Student: The target is a PIN domain-containing protein from the TACK group.

Target sequence: MPSQMKRRFVDSNIFIYILLKDPRYGTACLRMLERIEKGEDEGVTSTLVVSQVIAHLARRGKDEAIKLFIDYIQEAGIAVMETTFLDFVEAVAEMNRLNLSCSMWDDLVLACQMRRGKVQEIYTNDRDFEKIGWVKPIFP

Starting nanobody, numbered sequentially along the chain: QVQLVESGGGLVRTGGSLRLSCAASGSIVRNNRVKWYRQAPGLQREWIATILRSGGVLYASSVEGRFTGSRENEETVYLYLNNLEPEDTAVYYCEVRIRRSGKSYWGQGTQVTVSS

Backbone model:
Amino acid sequence: MPSQMKRRFVDSNIFIYILLKDPRYGTACLRMLERIEKGEDEGVTSTLVVSQVIAHLARRGKDEAIKLFIDYIQEAGIAVMETTFLDFVEAVAEMNRLNLSCSMWDDLVLACQMRRGKVQEIYTNDRDFEKIGWVKPIFP
Amino acid sequence: QVQLVESGGGLVRTGGSLRLSCAASGSIVRNNRVKWYRQAPGLQREWIATILRSGGVLYASSVEGRFTGSRENEETVYLYLNNLEPEDTAVYYCEVRIRRSGKSYWGQGTQVTVSS
């Protein structure tokens, strides 16, 4: 019998709010990760999300936060899916089919990864996920 | 059985400082991340910091800049509480989640009281 805990994908902004100590969202985002750490949720992210977080921190000169993030990912019970070229191919097809802005390309890659991984729900603060019908965003 | 012991609490005036410790025998503290929480009477426990095995520390925004977590030896992690305010009055707890089993252990807590 499969687990009754929810499978939840974790978007880059969740990690970023924690690492940059955002006063509005940081604590709420950490509570989302705590559910995963406690085994209440099964947490999933991807190599694309990892790259997005590192790039964001690097642009801000936050070298210590990059190391902290990598250490956390290695220690957490969050599964990391590999982002594949076929995920990009599928995302471009969905962009065209859904007539979505090309500015949503990375959201669509994540959504395609979620579908491939059979994950319906995503922890995110990005409302654009509401435009993607098979994805159910959960906001901080 | 794992036994965590918090210590270092006490009575301090506003603006004061305390050093809390979380210790366990063996390698439990060394091999696992340690989380700090606090609980004021009648309120839910509040997460305040997570000290990773690597020594990196995640902080709640409410304590960032005032509290500092560290790993200074293999059996003990510390939480330095600076610039304390009356609202920091609480029982402070540490939790260790065992990496392989996912099981959590809690200490008994140490009282911090900040007077005006």

All structures here are models, so every effect on binding is a prediction rather than a measurement.

What happens when the binder takes Leu52Arg and Arg53Gly together in CDR2?

Tutor: Predicted binding is greatly reduced. In the parent sequence, Leu52 rests against the target's Leu68, Asp71, Tyr72 and Glu75, and Arg53 forms a salt bridge with Glu75. The candidate has no reliable pose. A charge may fit poorly where leucine lay, but the two substitutions cannot be judged separately here.

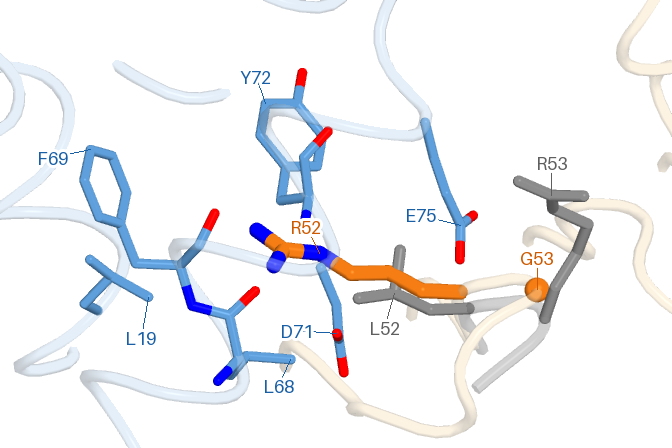
Leu52Arg and Arg53Gly are laid onto the parent's pose near target Leu68, Asp71, Tyr72 and Glu75, with old side chains gray, new ones orange and target residues blue. Throughout, dashed lines are the polar contacts of just the one model drawn; the text follows the consensus of the predictions, so the two can differ.

Student: What about Lys35Tyr, in CDR1?

Tutor: It is computed to be strongly unfavorable. The binder's Lys35 pairs with the target's Glu37, whereas the tyrosine candidate cannot be placed with confidence. A neutral, bulky ring is probably a poor replacement for a flexible cation facing an acid.

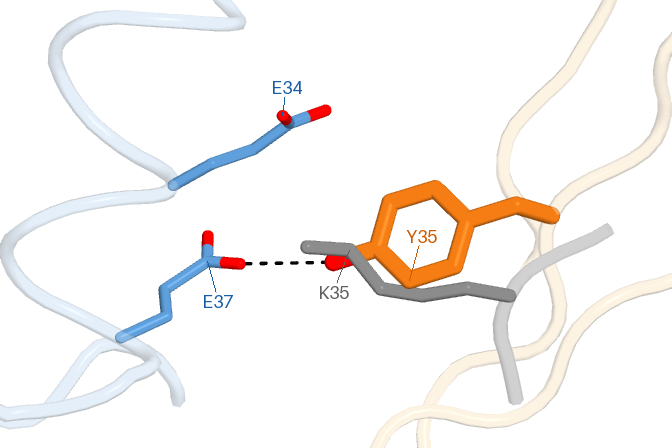
Lys35Tyr is shown with target Glu34 and Glu37.

Student: And Gly56Glu, in CDR2?

Tutor: This is predicted to diminish binding. The glycine only grazes the target's Leu68, and with glutamate the pose becomes uncertain. There may be little room for a side chain, or the loop may need glycine's backbone freedom.

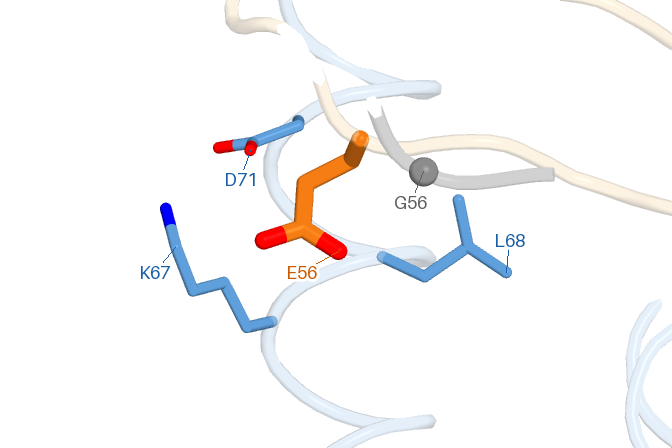
Gly56Glu is shown with target Lys67, Leu68 and Asp71.

Student: How does Arg53Ala fare alone?

Tutor: Predicted binding is essentially unchanged, so the parent sequence stays. Alanine gives up the salt bridge and packing with the target's Glu75 but keeps the backbone hydrogen bond to it. Elsewhere, binder Tyr37, Ser54 and Arg99 gain hydrogen bonds to target Glu34, Glu75 and the Gln74 backbone, respectively. The arginine side chain therefore looks dispensable.

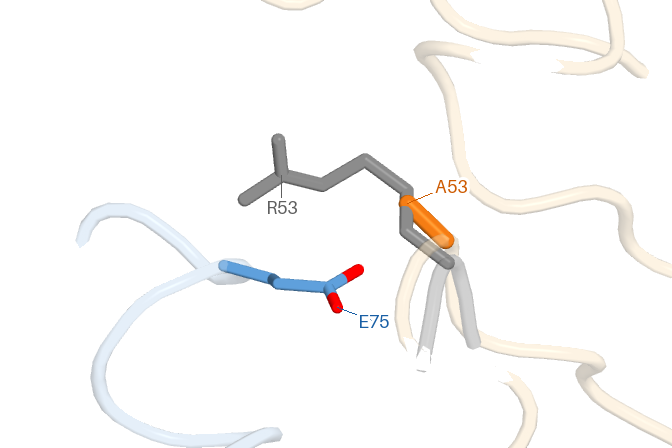
Arg53Ala is shown with target Glu75.

Student: What does Arg33Met do in CDR1?

Tutor: Predicted binding is improved, and this candidate becomes the parent sequence. Arginine made a salt bridge with the target's Glu37 and a hydrogen bond to the Glu75 backbone. Methionine instead settles against Tyr72, Glu75 and Ala76. Binder Ser54 also gains a hydrogen bond to target Glu75, while binder Arg97 loses one to the Glu37 backbone. Nonpolar packing seems worth more here than a charge pair, which must compete with water.

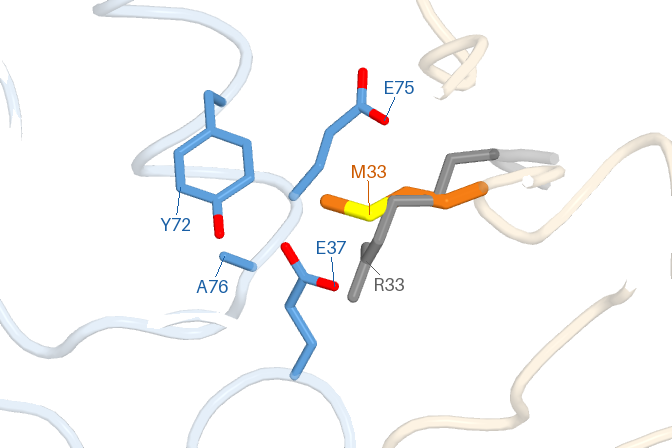
Arg33Met is shown with target Glu37, Tyr72, Glu75 and Ala76.

Student: With Met33 in place, what about Gly56Phe?

Tutor: It is predicted to diminish binding sharply. Glycine's faint contact with the target's Leu68 gives way to a model with no dependable pose. Since both an acid and an aromatic ring fare poorly, the likely constraint is space or loop shape.

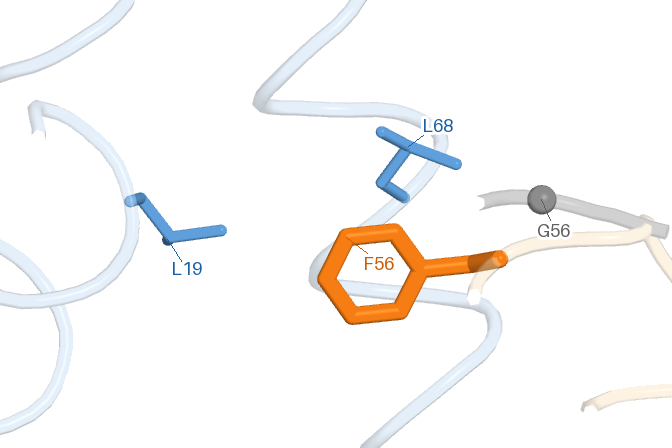
Gly56Phe is shown with target Leu19 and Leu68.

Student: And Arg99Lys, in CDR3?

Tutor: The computed effect is neutral, and the arginine stays. In the parent sequence it leans on the target's Gly77, while lysine makes no lasting contact. That bit of packing apparently contributes little.

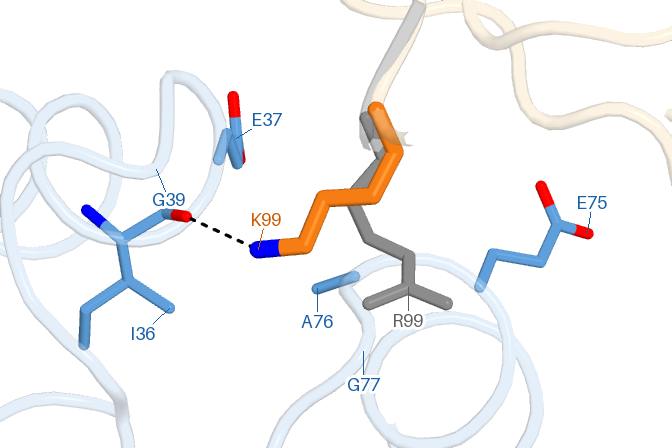
Arg99Lys is shown with target Glu37, Ala76 and Gly77.

Student: What comes of Leu52Gly?

Tutor: Predicted binding is drastically reduced. Glycine removes the side chain that covers the target's Leu68, Asp71, Tyr72 and Glu75, and no convincing pose remains. This suggests that position 52 anchors the binder on that helix.

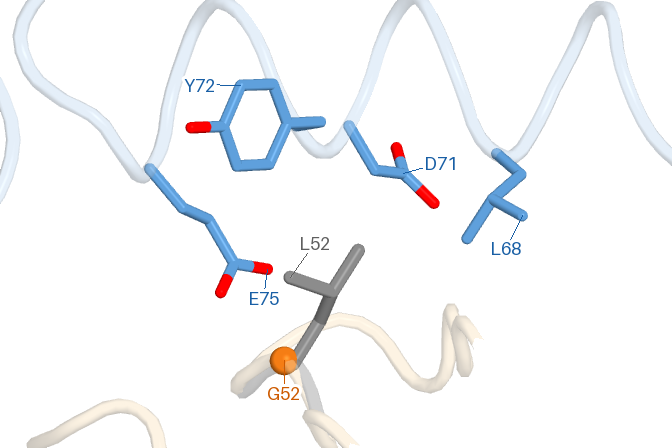
Leu52Gly is laid onto the parent's pose beside target Leu68, Asp71, Tyr72 and Glu75.

Student: And Leu52Ile?

Tutor: That is computed to be favorable, and it joins Met33 in the parent sequence. Isoleucine touches the same target residues as leucine, but the surroundings shift. Binder Lys35, Leu58 and Tyr59 now pack against target Glu34, Ile18 and Lys21, respectively, although binder Glu64 loses its salt bridge with Lys21 and binder Arg99 leaves Gly77. Branching nearer the backbone may seat the binder more snugly while keeping the contact hydrophobic.

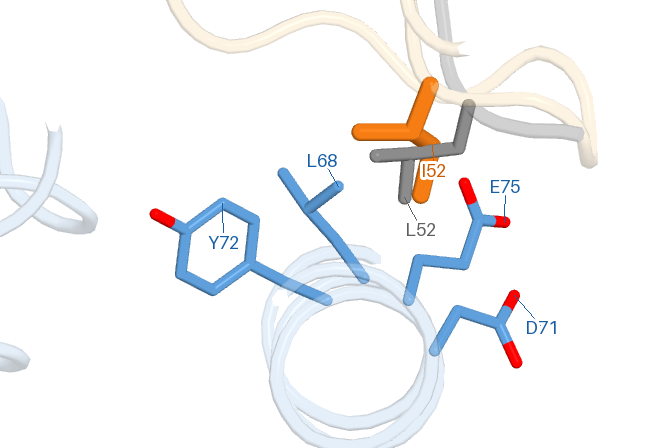
Leu52Ile is shown with target Leu68, Asp71, Tyr72 and Glu75.

Student: What about Arg97Phe together with Arg100Ser, in CDR3?

Tutor: The pair is predicted to boost binding greatly, and both enter the parent sequence. Arg97 lay against the target's Glu37 and Lys38 and hydrogen-bonded to the Glu37 backbone. Phe97 rests on Lys38, and binder Arg99 takes over the backbone bond. Position 100 has no stable target contact before or after. A ring against lysine's hydrocarbon stem may suit better than a second positive charge, but neither substitution appears alone, so the credit belongs to the pair.

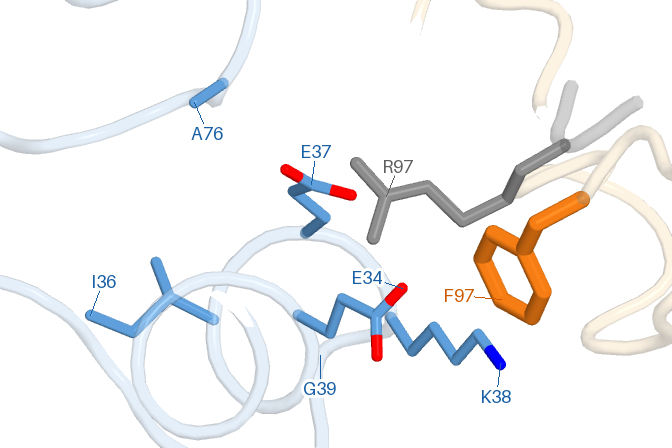
Arg97Phe is shown with target Glu37 and Lys38.

Student: How does Ser54Asp do in CDR2?

Tutor: Predicted binding is reduced. The binder's serine hydrogen-bonds to the target's Asp71 and Glu75. Aspartate loses those bonds and puts a negative charge near both acids, so repulsion is the likely cause.

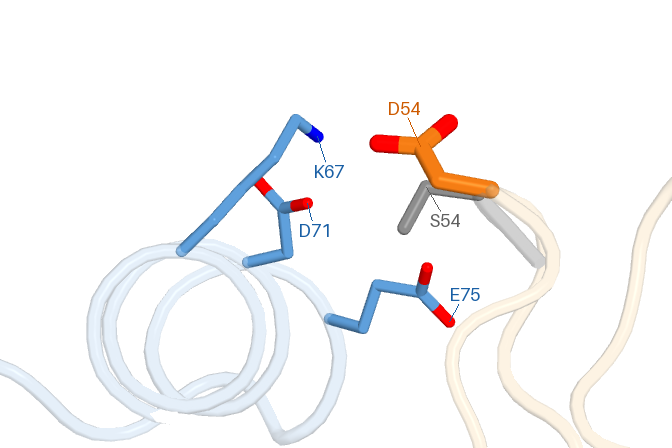
Ser54Asp is shown with target Asp71 and Glu75.

Student: And Lys35Ser?

Tutor: This substitution is computed to be unfavorable. In the current parent sequence, Lys35 forms salt bridges with the target's Glu34 and Glu37, while serine holds no steady contact. Binder Arg53 regains its salt bridge with target Glu75, apparently without making up the loss. Taken with the tyrosine result, this suggests that the position needs both reach and positive charge.

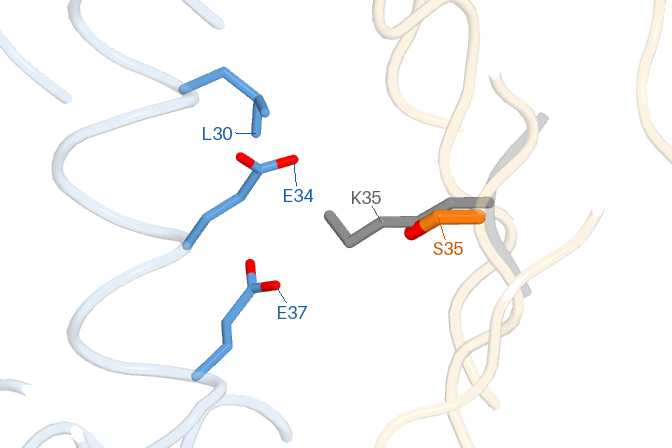
Lys35Ser is shown with target Glu34 and Glu37.

Student: What does Arg99Ser change?

Tutor: Predicted binding is about the same, and the parent sequence is kept. The arginine's hydrogen bond to the target's Glu37 backbone disappears, and serine finds no regular partner. Water may satisfy that backbone just as well.

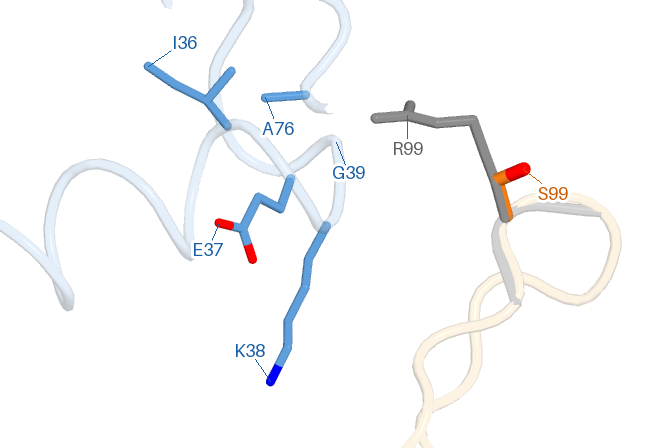
Arg99Ser is shown with target Glu37 and Lys38.

Student: And Arg99Ala?

Tutor: It too is computed to be neutral, so it is not carried forward. Alanine loses the same hydrogen bond and makes no persistent target contact. With lysine, serine and alanine all tolerated, position 99 seems peripheral.

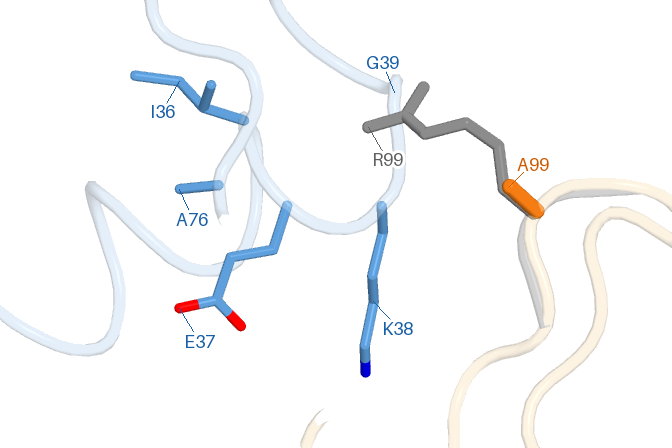
Arg99Ala is shown with target Glu37 and Lys38.

Student: What happens with Ile52His?

Tutor: A large reduction in binding is predicted. Histidine still touches the target's Asp71, Tyr72 and Glu75, and even hydrogen-bonds to Glu75, but it loses isoleucine's contact with Leu68. Binder Met33 also leaves target Ala76, and binder Lys35 loses its salt bridge with target Glu34. New polar contacts from the binder's Arg53 and Arg99 do not appear to compensate. A flat, polar ring probably fits this patch less well than a branched aliphatic side chain.

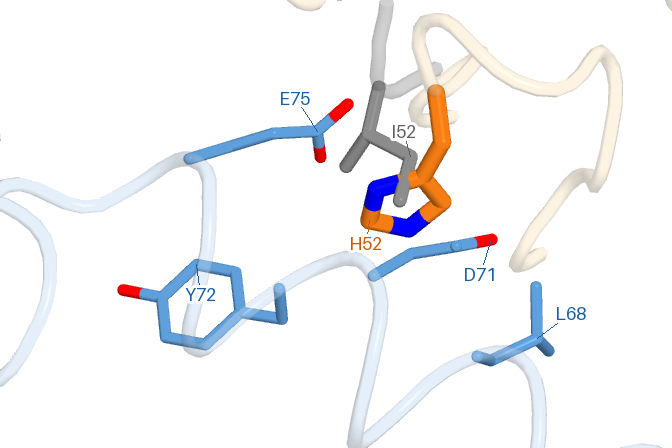
Ile52His is shown with target Leu68, Asp71, Tyr72 and Glu75.

Student: And Leu58Asn, in CDR2?

Tutor: It is predicted to diminish binding, so the leucine stays. Leu58 nestles against the target's Ile18, Leu68 and Tyr72. Of these, asparagine keeps only Leu68, and it adds a hydrogen bond to Lys21. Binder Tyr59 trades packing on target Lys21 for a backbone hydrogen bond, and binder Ser61 leaves target Pro23. As with histidine at 52, added polar contacts seem not to repay lost hydrophobic packing.

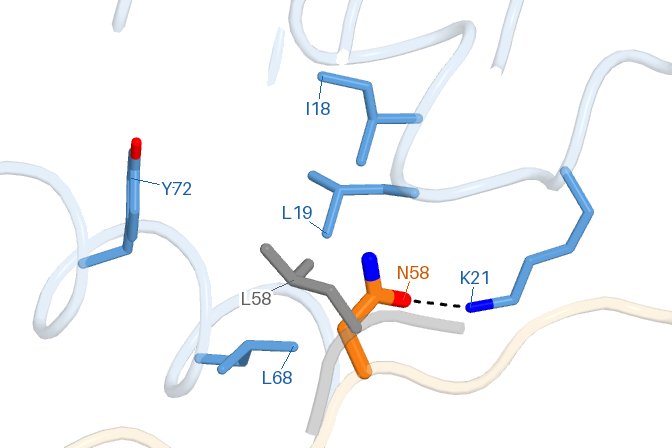
Leu58Asn is shown with target Ile18, Lys21, Leu68 and Tyr72.

Student: Which design comes out best overall?

Tutor: The one carrying Arg33Met, Leu52Ile, Arg97Phe and Arg100Ser. Its predicted binding is greatly improved over the start, and its interface is modeled with confidence.

Final sequence: QVQLVESGGGLVRTGGSLRLSCAASGSIVRNNMVKWYRQAPGLQREWIATIIRSGGVLYASSVEGRFTGSRENEETVYLYLNNLEPEDTAVYYCEVFIRSSGKSYWGQGTQVTVSS

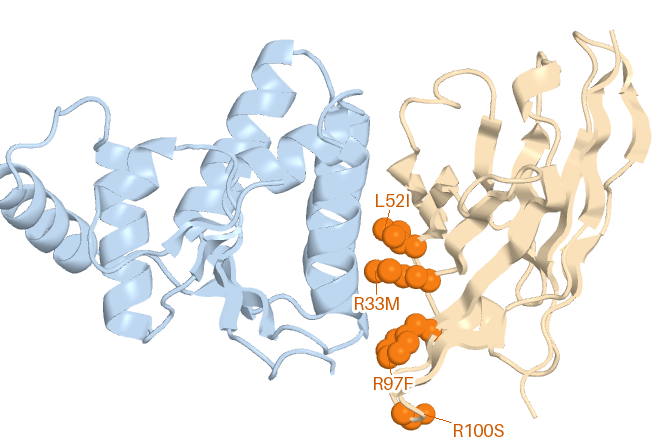
The final complex shows the target in pale blue and the binder in pale orange, with side chains that differ from the start as orange spheres.

Student: So what does this target want from a binder?

Tutor: The predictions favor nonpolar side chains on the surface formed by the target's Ile18, Leu68, Tyr72 and Ala76. On the binder, that means isoleucine at 52, leucine at 58 and methionine at 33. They also favor Lys35 reaching the target's Glu34 and Glu37, and a small hydrogen-bond donor, Ser54, facing the target's Asp71 and Glu75. Binder Phe97 against target Lys38 is favored in combination with Ser100.

Binder positions 53 and 99 look tolerant, since both accept alanine with little computed change. The predictions argue against histidine or glycine at 52, a polar replacement at 58, an acid at 54, losing the lysine at 35, and putting a large side chain in place of Gly56.